The target is a bacterial DUF86 domain-containing protein.

Target sequence: MRISNGVNKDFVKMKISLIGEEMERLKEFSGFSFQEIVTNFIRQATVERLLERIINRAIDINQHLIGELLPEEMQSPKSYKETFLKLAELGVYPKEFAESIAKSAGTRNVLVHDYNNVDYSKIYSSVSDCLKDYHQYCDYILLFISEKIPK

Starting nanobody (VHH), numbered sequentially along the chain: QVQLVESGGGLVQAGGSLRLSCAASGSTSSIRIMGWYRQAPGKQRELVAAITDAGNTRYADSVKGRFTISRGNAKNTVYLQMNSLSVEDTAVYYCAALALLGDPSTNDLYVEQYWGQGTQVTVSS

This is the structural model for those sequences.
């Protein structure tokens, strides 16, 4: 096939379905206040894990699209945040959305790297943003792969 | 499962207008994107316009400013208003939907694409 420009639609769709599953579970926590989440060890651990999985699956999609679509001579992104910004340059979504969703990579870094003395109010302020952002992210990704790869 | 039914195709003079409709039935709450593709003779099927469940739209460059995709009040129907038609718009137009469905036997979610049967649009000069 001349096009292995080489975006694997099945890979992308699978990651989106996994994001969808984690988001459905995360919705169960949107009724709790941040205090109710961070003061309950089980809720905190569960929400942190769900956020980490959603964000990591999106980064996997970002890296796949960048790896297949970014010209070889162009610089690869150096951080997870940069992968979200790069998708706007590739035409996946508008720049203003890219700036909004890129904050999610910062939230992921806090969940993964700042184990002690973490201000969990910042982590859990993104539950609502995560649900909104990643629903929209998935829609943009699905729209993009439908447009750029016929069939 | 999702079923799609198109209507509104036909013959129109260049410069004229047509409005296509597509009604979805079945598991319609699972639909994330609805849209229109077209296929001219000898060409590959191409995206014309699409709309997400949140109302975001995307258009092919060749139709921007002339075509408008919109959703009906029940959100199970999409419309394509086609203005300023030219001979190059002659094609079979297909409604499409992308849905995120659950498999009842495994509880896994998966992405599925559905197609209508197509409606002919012919633009005479």
């Amino acid at each position: 096939m001349r096009i292995s420009n080489g975006v694997n639609k099945d890979f992308v769709k699978m990651k989106i379905s996994l994001i969808g599953e984690e988001m459905e579970r995360l919705k169960e926590f949107s009724g709790f206040s941040f205090q109710e989440i961070v003061t309950n060890f089980i809720r905190q651990a569960t929400v942190e894990r769900l956020l980490e999985r959603i964000i990591n699956r999106a980064i996997d999609i970002n890296q796949h699209l960048i790896g297949e679509l970014l010209p070889e001579e162009m610089q690869s992104p150096k951080s997870y945040k940069e992968t979200f910004l790069k998708l706007a340059e590739l035409g996946v979504y508008p720049k203003e959305f890219a700036e909004s969703i890129a904050k999610s990579a910062g939230t992921r870094n806090v969940l993964v790297h700042d184990y002690n003395n973490v201000d969990y109010s910042k982590i859990y302020s993104s539950v609502s943003d995560c649900l909104k952002d990643y629903h929209q992210y998935c829609d943009y990704i699905l729209l993009f792969i439908s447009e750029k790869i016929p069939k | 499962q999702v079923q799609l039914v198109e209507s509104g195709g036909g013959l129109v003079q260049a410069g004229g207008s047509l409005r296509l409709s597509c009604a979805a039935s079945g598991s319609t709450s699972s639909i994330r994107i609805m849209g229109w593709y077209r296929q001219a003779p000898g060409k590959q099927r191409e995206l014309v316009a699409a709309i997400t469940d949140a109302g975001n739209t995307r258009y092919a460059d060749s139709v921007k400013g002339r075509f408008t995709i919109s959703r009906g009040n029940a959100k199970n129907t999409v419309y394509l208003q086609m203005n300023s038609l030219s001979v190059e718009d002659t094609a079979v137009y297909y409604c499409a939907a992308l849905a995120l469905l659950g498999d009842p036997s495994t509880n896994d979610l998966y992405v599925e694409q559905y197609w209508g049967q197509g409606t002919q649009v012919t633009v005479s000069s």

All structures and effects described here are computed rather than measured, and come from comparing predicted interfaces.

The first trial is R58K, under which interaction with the target is predicted to be disfavoured relative to the starting design. In the binder's CDR2, Arg58 hydrogen-bonds to the backbone of target Gly91 and Val92 and rests against Leu143. The lysine variant cannot be placed reliably on the target. Since lysine keeps the charge, arginine's reach and branched hydrogen-bonding tip probably matter. The starting design remains the incumbent.

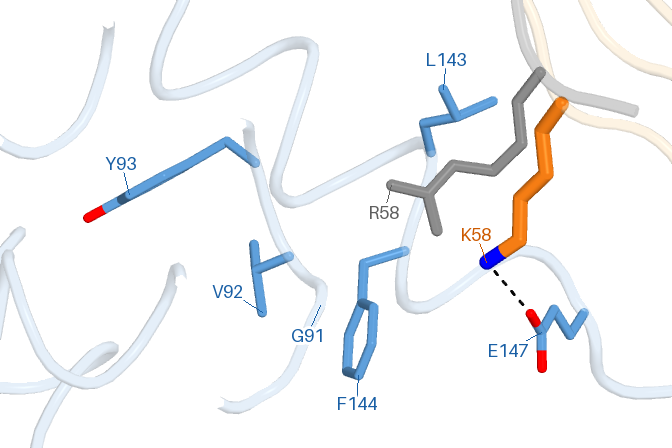
R58K near target Gly91, Val92 and Leu143, with the old side chain in gray, the new one in orange and target residues in blue. Here and below, any dashes link polar atoms that lie close in one sampled model; a bond that most other predictions lack is treated as absent in the text.

Let's talk about L98K. It is predicted to hurt binding badly and is dropped. Leu98, in the binder's CDR3, only grazes target Leu142 and Ser146, yet with lysine there is no dependable model of the complex. A charge may be costly beside the hydrophobic Leu142, even where direct contact is light.

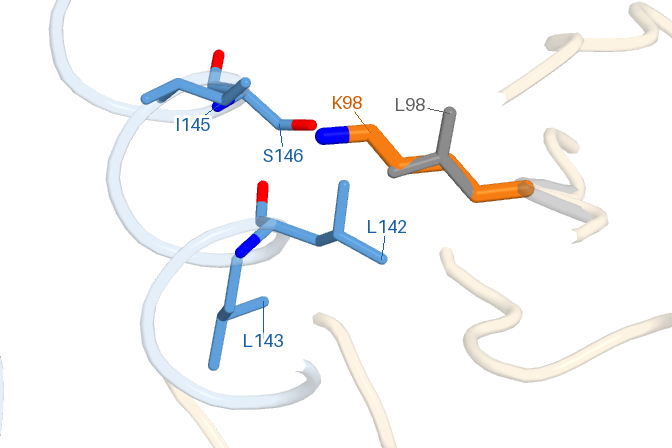
L98K laid onto the earlier design's pose, beside target Leu142 and Ser146.

It is T52R that is evaluated next, and the result is modelled as a far looser binder than the incumbent, which stays. Thr52 in the binder's CDR2 sits against target Asp139. Arginine could in principle pair with that acid, but the variant finds no convincing placement, suggesting too little room for so long a side chain.

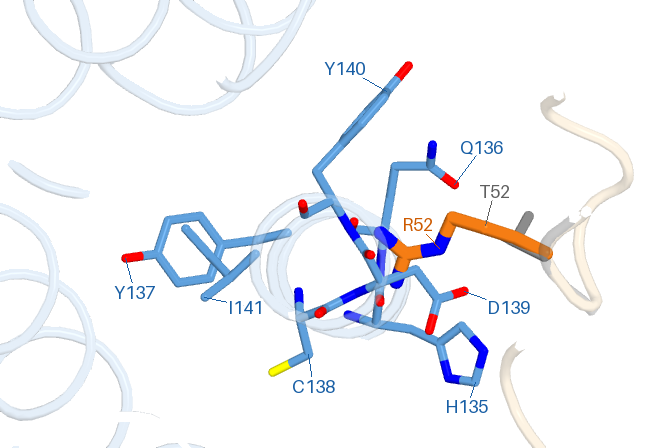
T52R laid onto the earlier design's pose, near target Asp139 and Tyr140.

Should R58N be made, recognition of the target is expected to deteriorate sharply, so the binder keeps Arg58. The variant's binding mode is too uncertain to read contacts from. Asparagine can donate hydrogen bonds, but it is probably too short to reach the backbone of target Gly91 and Val92.

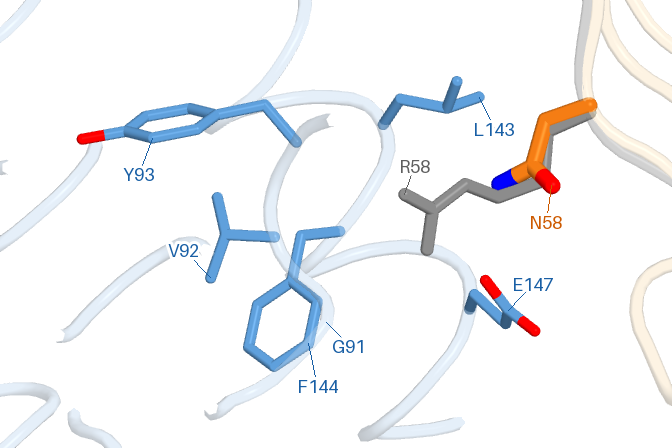
R58N laid onto the earlier design's pose, near target Gly91, Val92 and Leu143.

The L109H variant's predicted binding far outperforms the incumbent's. In the binder's CDR3, Leu109 hydrogen-bonds through its backbone to target Ser17 and Glu21 and lies over Gly20 and Glu21. Histidine keeps these contacts, extends the packing to Ser17 and Glu24, and adds a hydrogen bond to the Gly20 backbone. A flat, polar ring seems to suit this largely polar helix face better than leucine does. Binder Asn107 also gains a bond to the target's Glu21 backbone and contact with its Arg25, while binder Asn56 loses its bond to target Gln136. This variant becomes the incumbent.

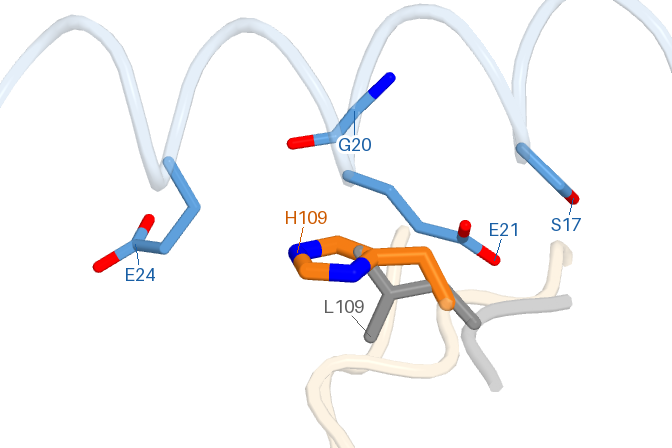
L109H against target Ser17, Gly20, Glu21 and Glu24.

Following D108R, the target is predicted to be bound better than by the incumbent. Asp108 in the binder's CDR3 holds a negative charge close to target Glu21. Arginine only brushes that glutamate, so relief of repulsion is a likelier explanation than a new salt bridge. Binder Val111 gains contact with target Ile16, and binder Asn107 loses contact with target Arg25. D108R is carried forward alongside L109H.

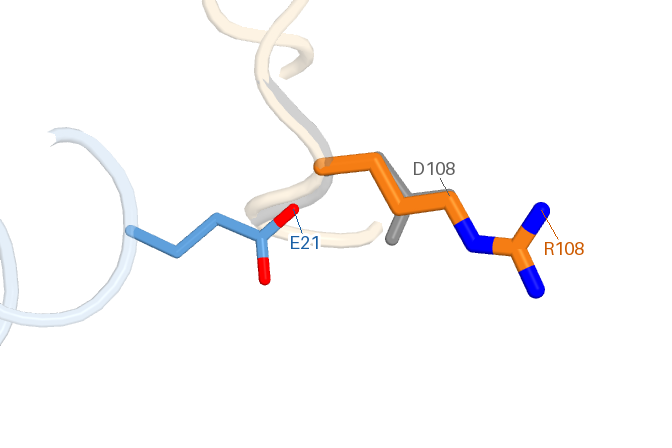
D108R beside target Glu21.

Under R58N, now made on this incumbent, interaction with the target is predicted to be disfavoured, and the change is not kept. Here binder Arg58 bonds to the backbone of target Gly91 and Val92, leans on Leu143 and Glu147, and forms a salt bridge with Glu147. Asparagine stays against Leu143 and bonds to its backbone but gives up the rest, consistent with a need for length. Binder Asp53 also loses its bond to target His135, although it no longer sits near the like-charged Asp139.

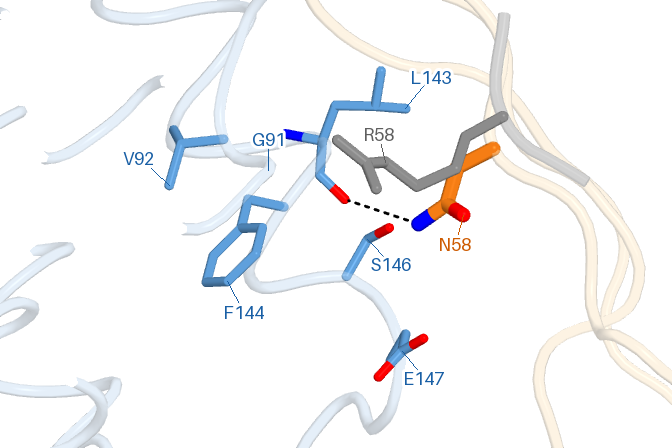
R58N among target Gly91, Val92, Leu143 and Glu147.

Let's turn to R32N. It greatly weakens predicted binding and is discarded. Arg32 in the binder's CDR1 hydrogen-bonds to both the side chain and backbone of target His135, lies against His135 and Leu142, and forms a salt bridge with Asp139. Asparagine retains Leu142 and hydrogen-bonds to Asp139, but the charge pairing and the hold on His135 vanish, which probably explains the drop. A new contact between binder Arg45 and target Ile149 does not compensate.

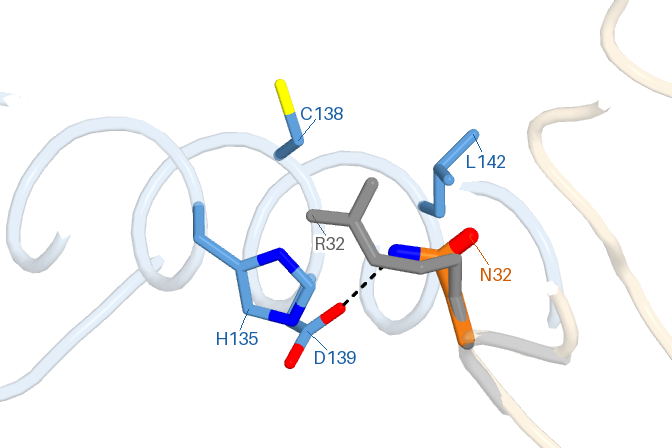
R32N near target His135, Asp139 and Leu142.

It is I33W that comes next, and it gives a looser predicted binder than the incumbent, which is retained. Ile33 in the binder's CDR1 sits on target Leu142 and Leu143. Tryptophan touches both and reaches Ser146, and binder Ala50 also meets target Leu143. However, the binder's Asn107, His109 and Val111 lose contacts with target Glu21, Glu24 and Ile16, respectively. The large ring may shift the binder enough to disturb CDR3.

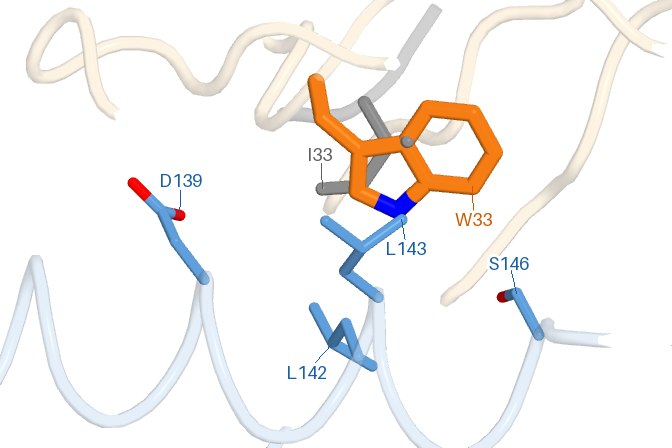
I33W against target Leu142, Leu143 and Ser146.

Should Y110S be made, recognition of the target is expected to continue essentially unaltered. Tyrosine and serine at this position in the binder's CDR3 both merely skim target Ser17, so the ring appears to contribute little. Binder Arg58 picks up contact with target Phe144 without evident benefit, and the incumbent keeps Tyr110.

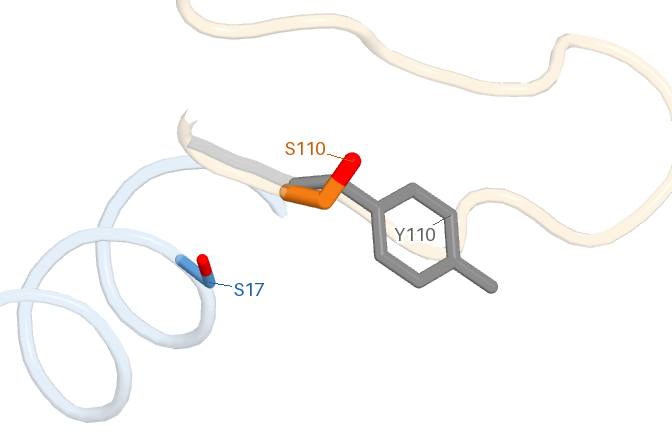
Y110S beside target Ser17.

The V111L variant's computed binding roughly parallels the incumbent's. Either side chain in the binder's CDR3 nestles against target Lys13, Ile16 and Leu142, so the site seems to tolerate an extra carbon. Other shifts may cancel out. Binder His109 trades its backbone bond to target Ser17 for a bond to the Glu21 backbone, and binder Arg58 gains target Phe144, while binder Leu100 and Asn107 let go of target Ile16 and Glu21, respectively. The valine stays.

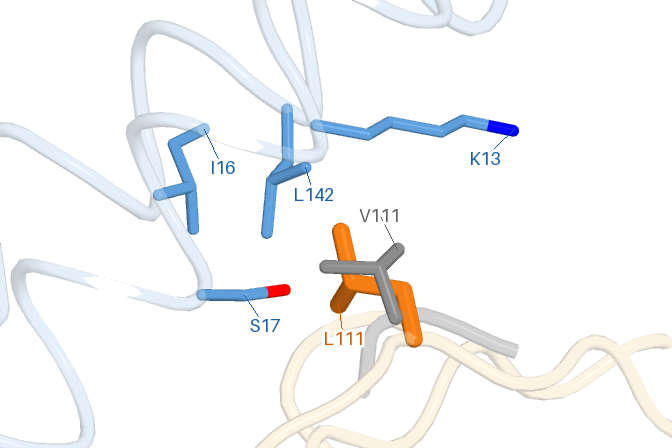
V111L among target Lys13, Ile16 and Leu142.

Following L100F, the target is predicted to be bound far worse than by the incumbent, so the leucine is kept. Leu100 in the binder's CDR3 rests on target Ile16, and phenylalanine touches Leu142 as well. Yet binder Asn107 loses its bond to the target's Glu21 backbone, and binder His109 its packing against target Ser17. These modest losses do not fully explain so large an effect, though the rigid ring may crowd the loop.

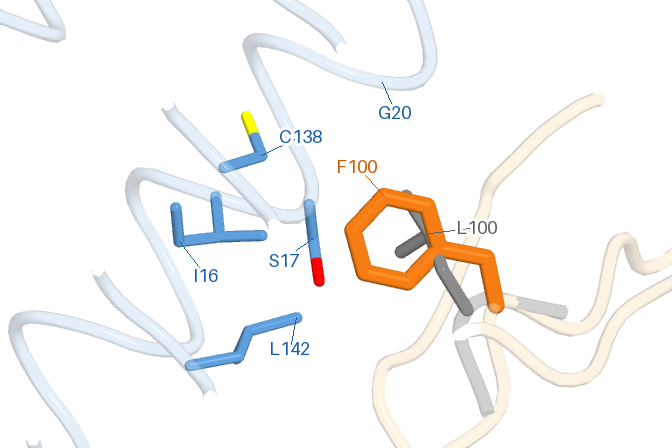
L100F near target Ile16, Ser17 and Leu142.

Under T52R, retried with L109H and D108R in place, interaction with the target is predicted to be strongly disfavoured. Binder Thr52 now fits against both Asp139 and Leu143 of the target, and arginine again leaves no trustworthy arrangement of the complex. Seeing this in both backgrounds supports the idea of a cramped site. The incumbent is unchanged.

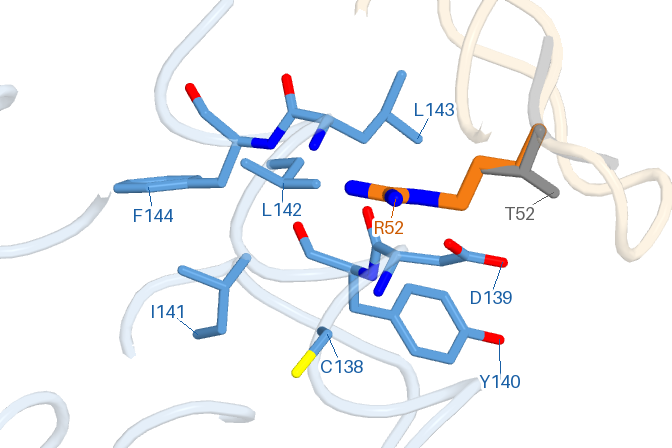
T52R laid onto the earlier design's pose, near target Asp139 and Leu143.

Let's consider I33V. It is predicted to help binding and joins the incumbent. Valine, one carbon smaller than isoleucine, preserves the binder's contacts with target Leu142 and Leu143. Binder Arg58 gains target Phe144, but it also does so with Y110S and V111L to no advantage, so the contacts do not explain the gain. Taken with I33W, the result suggests that less bulk lets the binder seat more comfortably.

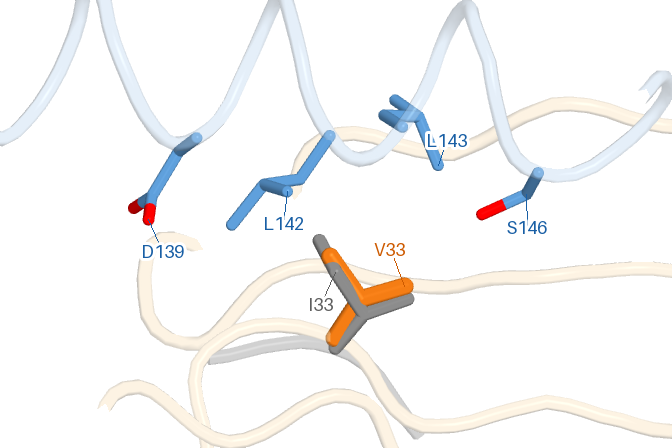
I33V against target Leu142 and Leu143.

It is N56M that is evaluated now, and the result is expected to bind more loosely than the incumbent. Asn56 in the binder's CDR2 both touches and hydrogen-bonds to target Tyr140. Methionine contacts target Tyr140 and Gln136 but lacks the hydrogen bond, which appears to be worth more than the added packing. The asparagine stays.

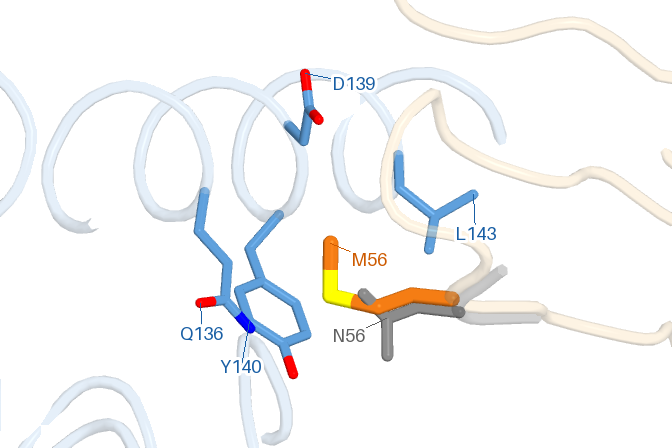
N56M near target Gln136 and Tyr140.

The best design of the series carries I33V, D108R and L109H. Its interface is modelled with confidence, and its predicted binding is far better than the starting design's.

Final sequence: QVQLVESGGGLVQAGGSLRLSCAASGSTSSIRVMGWYRQAPGKQRELVAAITDAGNTRYADSVKGRFTISRGNAKNTVYLQMNSLSVEDTAVYYCAALALLGDPSTNRHYVEQYWGQGTQVTVSS

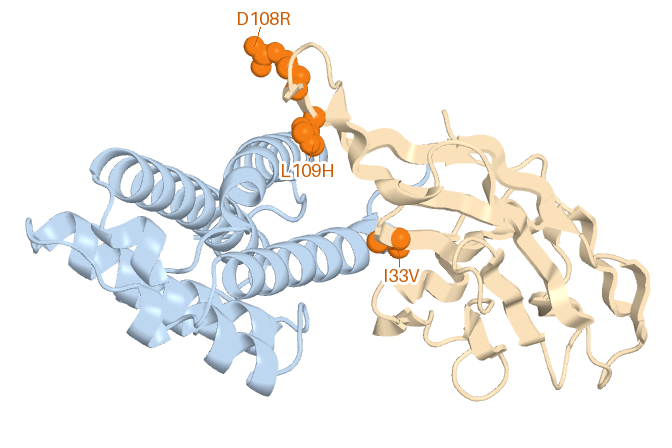
The whole final complex, with the target in pale blue, the binder in pale orange and the side chains changed by I33V, D108R and L109H as orange spheres.

Along the target helix that spans His135 to Glu147, the predictions favour long, charged anchors flanking compact side chains. Binder Arg32 holds target His135 and Asp139, while binder Arg58 reaches the target's Gly91 backbone and lies across its Leu143, Phe144 and Glu147. Around the target's hydrophobic Leu142 and Leu143, the preferred binder residues are valine at 33, threonine at 52 and leucine at 98. Binder position 56 is best served by a hydrogen-bonding partner for target Tyr140.

Along the target helix that spans Lys13 to Glu24, the predictions favour a CDR3 with histidine at 109, the largest single gain, and arginine rather than an acid at 108. Medium-sized aliphatic residues cover target Ile16, with leucine at binder position 100 and either valine or leucine at 111, while 110 accepts tyrosine or serine. They argue against shortening the binder's anchoring arginines, putting long, charged side chains at 52 or 98, or placing bulky aromatic rings at 33 or 100, even when those rings touch more of the target.